# Interface replacements in a nanobody against a NifU domain protein

The target is the NIF system FeS cluster assembly NifU C-terminal domain-containing protein from the Parcubacteria group.

Target sequence: MQKNKSTNKNIIDQIKKEIDKLRPFIQEDGGDVEFVSFDKKTGTVEVELMGHCVGCPLSTITLKQGLEKNLQQAVPEVKEVIAI

Starting nanobody, numbered sequentially along the chain: QLQLVESGGGLVQPGGSLRLSCEASGFPFILSVMGWYRQAPGKQRELVAYILTLGESDYADSVKGRFTISRDNAKNTVYLQMNSLRPEDTAIYYCAKLNLFIPEPEALYWGKGTPVTVSS

Structure prediction before any mutation:
């Protein structure tokens, strides 16, 4: 069985696991987050933010910064998180 | 269990300084906007300052230039350095976790508070 591409899938699975750990806390605040994509070349994770005040600058900035720091610590391949 | 534990309050003379601390637990601190509120006797609780994950902050006009909010994400701690204290700063000071998803800035949770008295 070929395992040459399992590293990229493993990175995405790890990103999803880390986001899932945080979802209960974000949901408790009235929001949510979903993984959208990961670009291995740039290290960019795209997420979708959901909640009562979606697109509020304060919440968007804080969740981007917090998700980014959390993911960078747990998944070295992650360099940036973008909210869409 | 979410907890916010304030400390550092006390009695100080006008012109003096105090540093408040707030240790947080039970939530991912780096996903939070943290703030300080205060409530003087007979007054409504008011926002004093707030701080985002990477240190961006804002202040009520009445404390700008005198108070500094900061955070240490490694210690899950937020601070309020209060300088040039005046009698009108007398209040109970509350550490707060702000709601990211409500249009009005409201604390989701705050602690029991730490009293600050500025008096001769």
């Amino acid at each position: 069985m070929q395992k040459n591409k399992s590293t990229n899938k493993n990175i995405i699975d790890q990103i999803k696991k880390e986001i899932d750990k945080l979802r209960p806390f974000i949901q408790e605040d009235g929001g949510d987050v979903e993984f959208v994509s990961f670009d291995k070349k740039t290290g960019t994770v795209e997420v979708e933010l959901m909640g009562h005040c979606v697109g509020c600058p304060l919440s968007t900035i804080t969740l981007k910064q917090g998700l980014e720091k959390n993911l960078q610590q747990a998944v070295p391949e992650v360099k940036e998180v973008i909210a869409i | 269990q979410l907890q916010l534990v304030e400390s550092g309050g006390g009695l100080v003379q006008p012109g003096g300084s105090l540093r408040l601390s707030c240790e947080a637990s039970g939530f991912p601190f780096i996903l939070s906007v943290m703030g300080w509120y205060r409530q003087a006797p007979g007054k409504q609780r008011e926002l004093v300052a707030y701080i985002l994950t990477l240190g961006e902050s804002d202040y009520a006009d009445s404390v700008k230039g005198r108070f500094t909010i900061s955070r240490d994400n490694a210690k899950n701690t937020v601070y309020l350095q209060m300088n040039s204290l005046r009698p009108e700063d007398t209040a109970i000071y509350y550490c707060a976790k702000l709601n990211l998803f409500i249009p009005e800035p409201e604390a989701l949770y705050w602690g029991k508070g730490t009293p600050v008295t500025v008096s001769s």

All structures and binding outcomes described here are computational predictions, not experimental measurements.

## Candidate 1: I30D + F101V

Binder I30, in CDR1, rests against target K69 and N70, while F101, in CDR3, contacts target I26, D29, G30, G31 and L63. Bearing I30D + F101V, the binder is predicted to bind less strongly, and the starting sequence remains the working design. No reliable pose emerges. A new charge and the loss of an aromatic ring could each disrupt packing, but their effects cannot be separated.

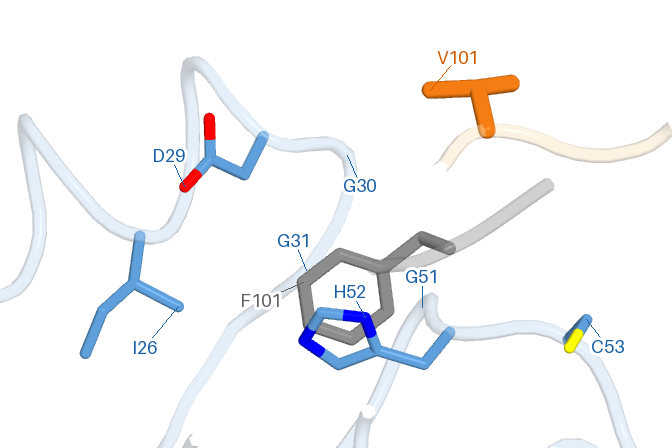
F101V, with the old side chain in gray, the new one in orange and target residues, including I26, D29, G30 and G31, in blue. Here and below, any dashes link polar atoms that lie close in one sampled model; a bond that most other predictions lack is treated as absent in the text.

## Candidate 2: I30H + F101Q

The same binder positions, facing target K69 and N70 and the patch around I26, now receive histidine and glutamine. I30H + F101Q is unfavorable for predicted binding and is set aside. The complex is too uncertain to assign contacts, although reduced hydrophobicity at either site is a plausible cause.

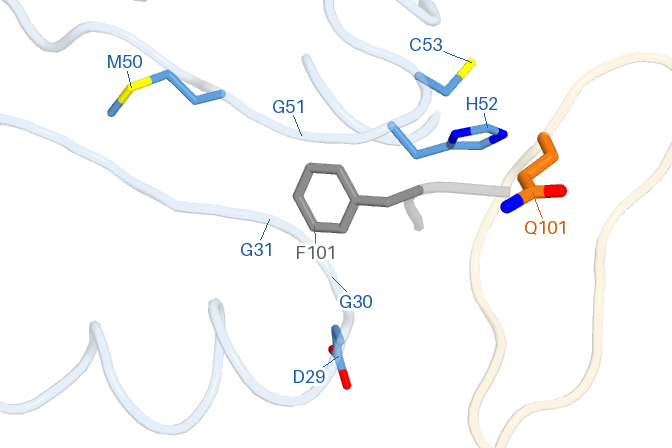
F101Q, overlaid on the working design's pose near target D29, G30, G31 and M50.

## Candidate 3: L31G

Binder L31, in CDR1, lies against the helical target residues L22, I26, G66 and L67. Computed affinity following L31G turns out lower, so leucine stays. The model cannot place this candidate confidently. Removing the side chain probably leaves a hydrophobic patch uncovered and may also loosen the loop.

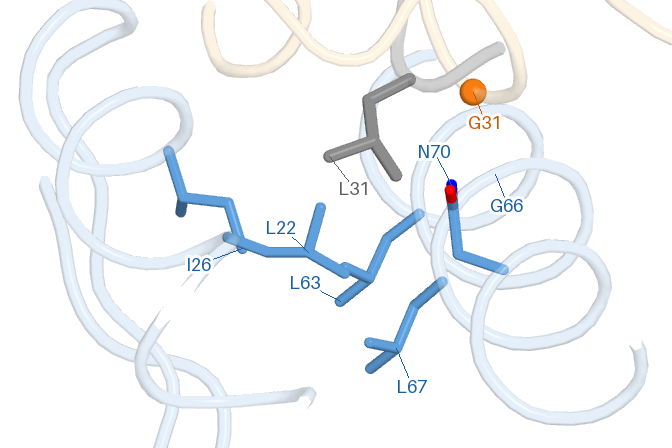
L31G among target L22, I26, G66 and L67.

## Candidate 4: L108I

Binder L108, in CDR3, leans on target D29. With L108I, the binder is expected to bind with essentially unchanged strength, and the replacement is not adopted. Isoleucine only grazes D29, suggesting that close hydrophobic packing here contributes little.

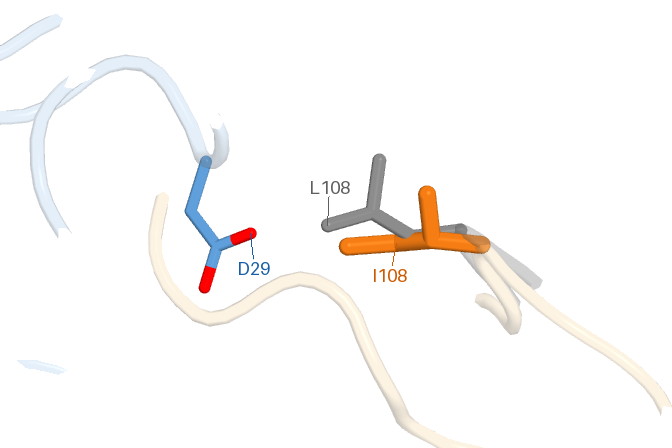
L108I beside target D29.

## Candidate 5: L31K + L52G

Binder L31 covers the patch around target L22 and I26, and L52, in CDR2, meets target L58 and I61. L31K + L52G is modelled as unfavorable for binding and is dropped. Without a dependable pose, the explanation is tentative: lysine brings charge to one nonpolar surface, while glycine withdraws packing from another.

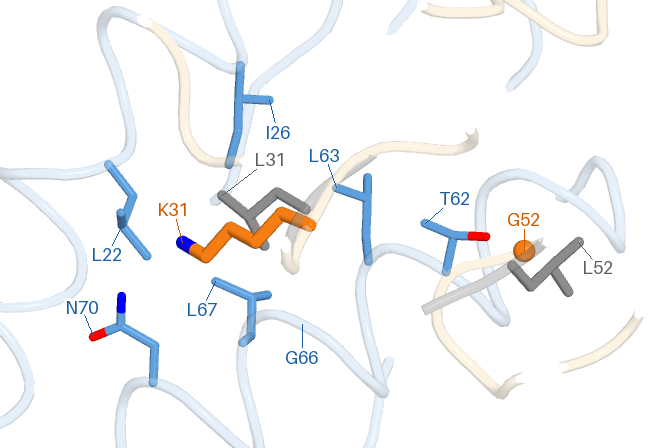
L31K + L52G, superimposed on the working design's pose, with target L22, I26, T62 and L67.

## Candidate 6: L54T

Binder L54, in CDR2, lies along target Q65 and K69 and hydrogen bonds to Q65 through its backbone. Predicted affinity following L54T is lower, and leucine is retained. The new contacts are uncertain, but threonine may be too short to cover the aliphatic portions of both target side chains.

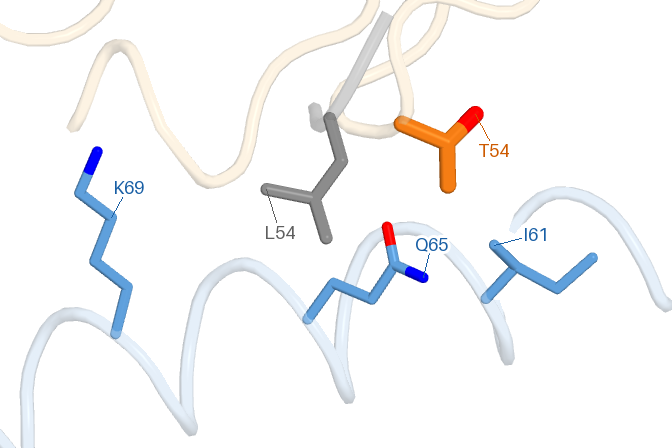
L54T near target I61, Q65 and K69.

## Candidate 7: I30S + L54R

Binder I30 and L54 both touch target K69, and also reach N70 and Q65, respectively. Carrying I30S + L54R, the binder is predicted to bind more weakly, so neither replacement is kept. Its placement is unresolved. Serine offers less packing surface, and arginine could be repelled by target K69.

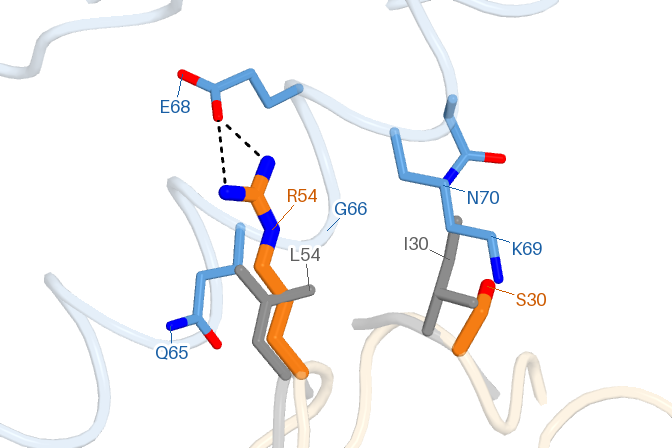
I30S + L54R with target Q65, E68, K69 and N70.

## Candidate 8: L54I + F101I

Binder L54 adjoins target Q65 and K69, while F101 spans the surface from target I26 to L63. L54I + F101I is unfavorable for computed binding and is discarded. No trustworthy geometry is available. Because both positions stay nonpolar, shape or size probably matters at one or both.

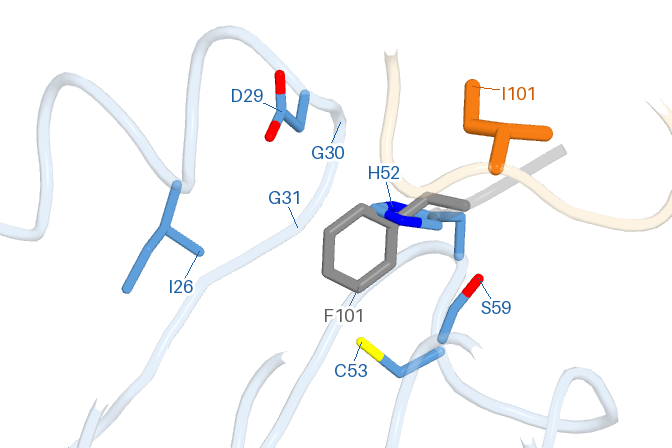
F101I near target I26, D29, G31 and S59.

## Candidate 9: L31N

Binder L31, against target L22, I26, G66 and L67, becomes a polar residue of roughly similar size. Modelled affinity following L31N turns out lower, leaving the working design unchanged. The pose is uncertain, but burying an amide without hydrogen bond partners would be costly.

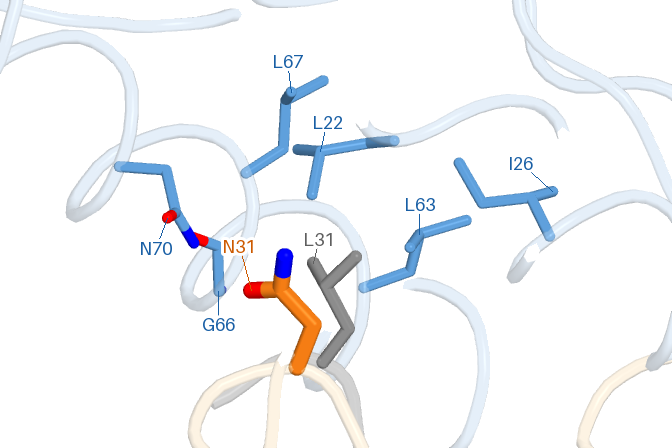
L31N facing target L22, I26, L63 and L67.

## Candidate 10: L31I

L31I moves the branch point of the binder side chain that contacts target L22, I26, G66 and L67. Bearing this replacement, the binder is predicted to bind more strongly and becomes the working design. I31 keeps the first three contacts and exchanges L67 for L63. Binder V33 and Y50 also gain contact with target L58, and the binder T53 backbone bonds to target Q65. Isoleucine may fit the helical surface in a way that seats neighboring residues better.

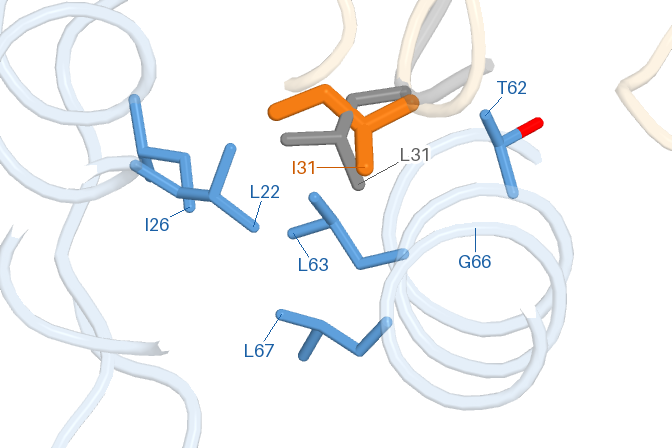
L31I among target L22, I26, L63 and G66.

## Candidate 11: S57A

Binder S57, in CDR2, has no persistent contact with the target. S57A is about neutral for predicted binding and is not carried forward. Alanine makes no lasting contact either, consistent with a position outside the interface.

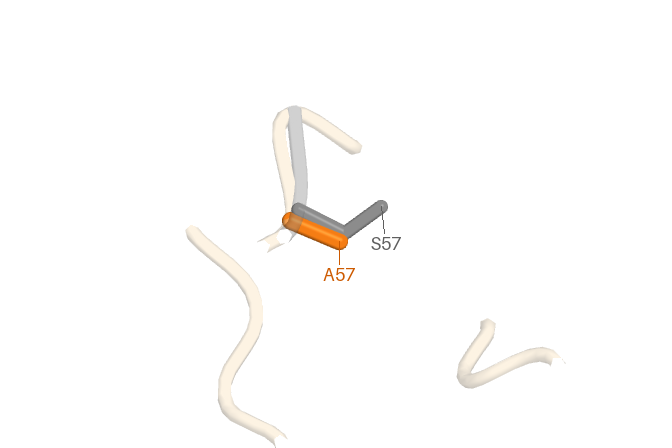
S57A, with no target residue near enough to be shown.

## Candidate 12: Y50G + L108N

Binder Y50, in CDR2, touches target L58, and binder L108 touches target D29. Computed affinity following Y50G + L108N is roughly unchanged, and the working design stands. Neither new residue holds a steady contact. Binder N99 now meets target D29, and the backbone hydrogen bond of binder L100 moves from target S59 to D29. Binder L52 loses target I61, and binder T53 loses its backbone bond to Q65. These gains and losses may offset one another.

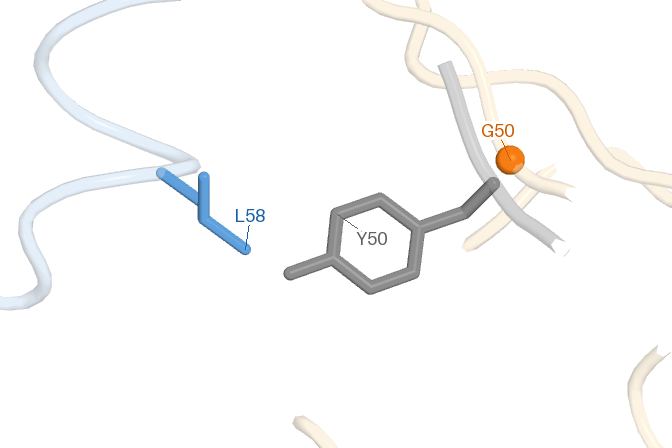
Y50G beside target L58.

## Candidate 13: F101L + P105I

In the working design, binder F101 contacts target I26, D29, G30, G31, S59 and L63, and P105, also in CDR3, contacts target L58. With F101L + P105I, the binder is expected to bind less strongly, and the pair is rejected. L101 packs only against G31, with a backbone hydrogen bond to S59, while I105 still reaches L58. Binder T53 shifts its hydrogen bonding from target Q65 to T62, V33 leaves target L58, and L100 loses its bond to target S59. Reduced coverage at position 101 is a likely cause, though removing proline may also alter the loop.

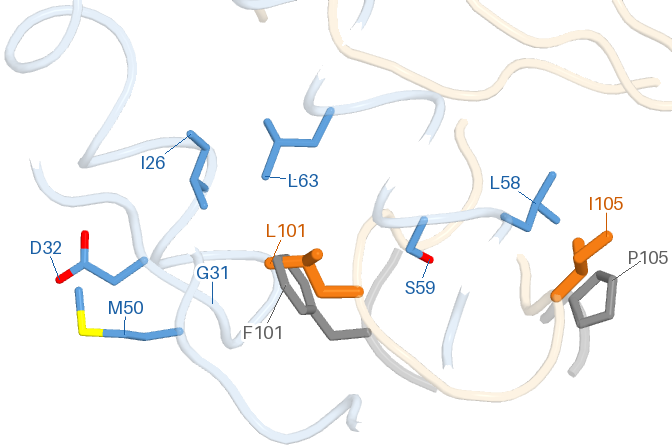
F101L + P105I with target I26, G31, L58, S59 and L63.

## Candidate 14: V33I + L108N

Binder V33, in CDR1, sits against target L58 and T62, and binder L108 against target D29. V33I + L108N is favorable for predicted binding, and both replacements enter the working design. I33 keeps the same partners with a larger side chain, while N108 hydrogen bonds to D29. As in candidate 12, binder N99 and the L100 backbone engage D29, and backbone bonds to target S59 and Q65 are lost. That recurrence suggests L108N drives the rearrangement, but the gain could reflect fuller packing, the new polar contacts or both.

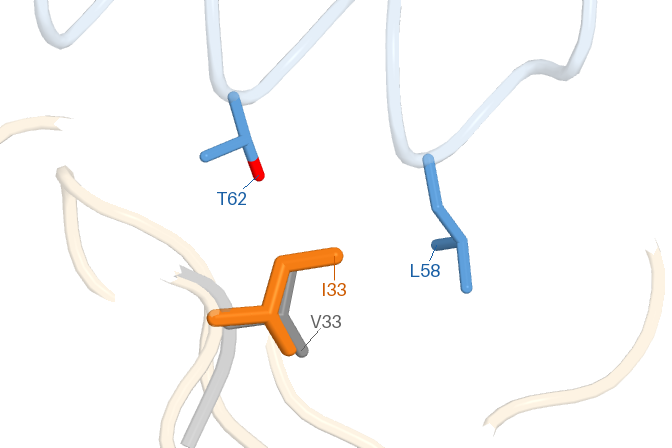
V33I against target L58 and T62.

## Candidate 15: L54T

In the updated working design, binder L54 still contacts target Q65 and K69, with a backbone bond to Q65. Modelled affinity following L54T again turns out lower, so leucine remains. This time the contacts can be read: threonine touches and hydrogen bonds to Q65 but no longer reaches K69. This supports the inference that leucine's length is useful.

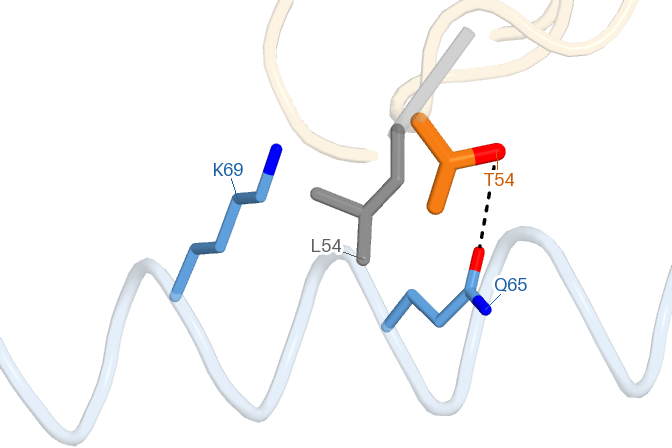
L54T alongside target Q65 and K69.

## Candidate 16: I31M

Binder I31 nestles against target L22, I26, L63 and G66. Bearing I31M, the binder is predicted to bind less strongly, and isoleucine is kept. Methionine preserves these contacts and adds target L67, so the contacts alone do not explain the result. Its more flexible side chain may cost more to immobilize.

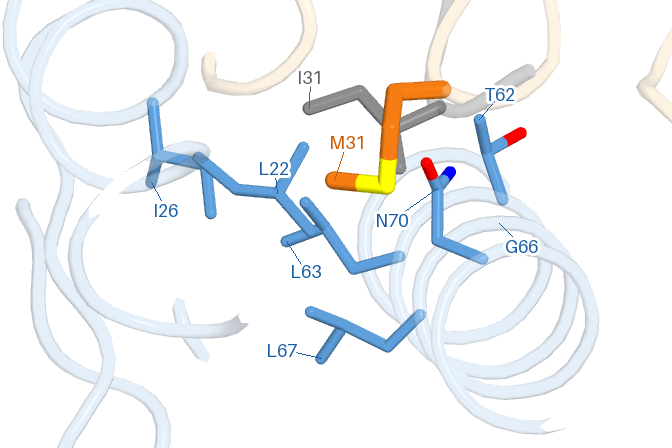
I31M among target L22, I26, L63, G66 and L67.

## Candidate 17: N99R + I102V

In CDR3, binder N99 rests on target D29, while I102 only brushes target C53 and C56. N99R + I102V is strongly favorable for predicted binding, and the candidate becomes the working design. R99 packs against D29 and hydrogen bonds to its backbone. V102 remains marginal, skimming target C53, C56 and S59, and the binder F101 backbone gains a bond to S59. Arginine's reach and positive charge plausibly suit this acidic region, although neither replacement is tested alone.

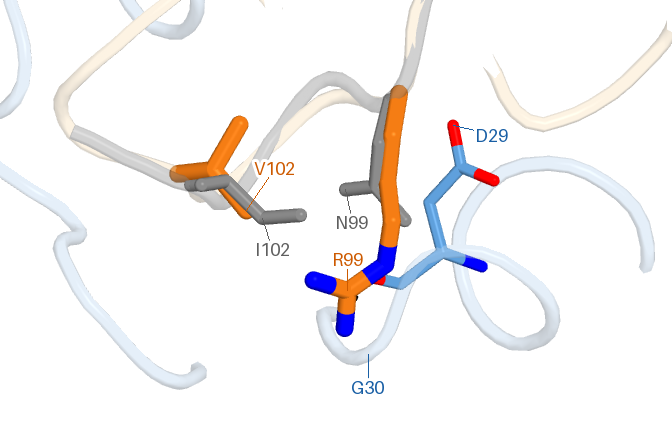
N99R + I102V, shown with target D29 and G30.

## Candidate 18: T53S + V102S

Binder T53, in CDR2, hydrogen bonds to the backbone of target T62 and contacts Q65, while binder V102 lies at the fringe of target C53, C56 and S59. Computed affinity following T53S + V102S is lower, and the pair is not retained. S53 touches T62 and bonds to it through its own backbone, but loses Q65; S102 stays peripheral. Binder S32 and L52 gain contacts with target T62 as L100 loses its own. Threonine's methyl group may help orient CDR2, though an effect of V102S cannot be excluded.

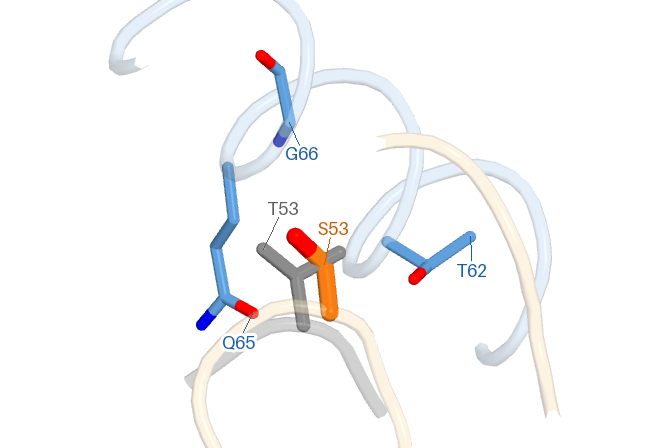
T53S near target T62, Q65 and G66.

## L31I + V33I + N99R + I102V + L108N

The best design overall is candidate 17, which carries these five replacements. Its interface is modelled with confidence, and its predicted binding is far stronger than that of the starting nanobody.

Final sequence: QLQLVESGGGLVQPGGSLRLSCEASGFPFIISIMGWYRQAPGKQRELVAYILTLGESDYADSVKGRFTISRDNAKNTVYLQMNSLRPEDTAIYYCAKLRLFVPEPEANYWGKGTPVTVSS

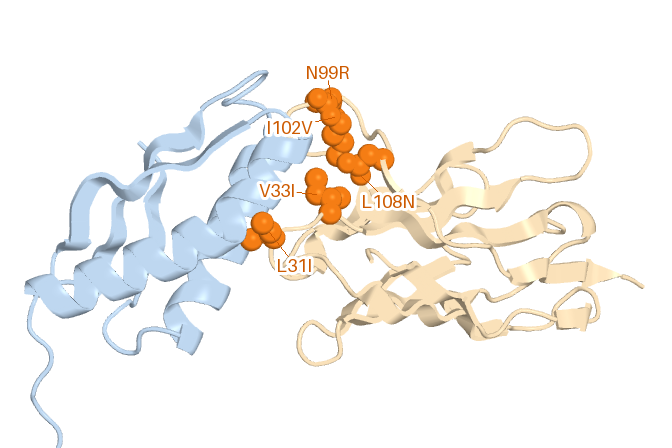
The whole final complex, with the target in pale blue, the binder in pale orange and side chains that differ from the start as orange spheres.

The predictions favor closely fitted hydrophobic side chains over the target's helices. The clearest preference is for isoleucine at binder position 31, facing target L22, I26 and G66: it outranks leucine and methionine, while glycine and asparagine fall below leucine. Binder L54 is preferred to threonine across target Q65 and K69. Evidence from paired replacements, which is less decisive, supports an aromatic ring at binder position 101, nonpolar side chains at 30, 33 and 52, and threonine at 53.

Around target E28 and D29, the favored design offers positive charges and hydrogen bond donors. Binder K97 forms a salt bridge with D29, to which binder R99, N108 and the L100 backbone add hydrogen bonds, and binder Y109 bonds to target E28. Binder position 57, and possibly 50, appears more tolerant. On these predictions, a binder should keep this polar network beside its hydrophobic core, and avoid shrinking the core side chains or replacing them with polar or charged ones.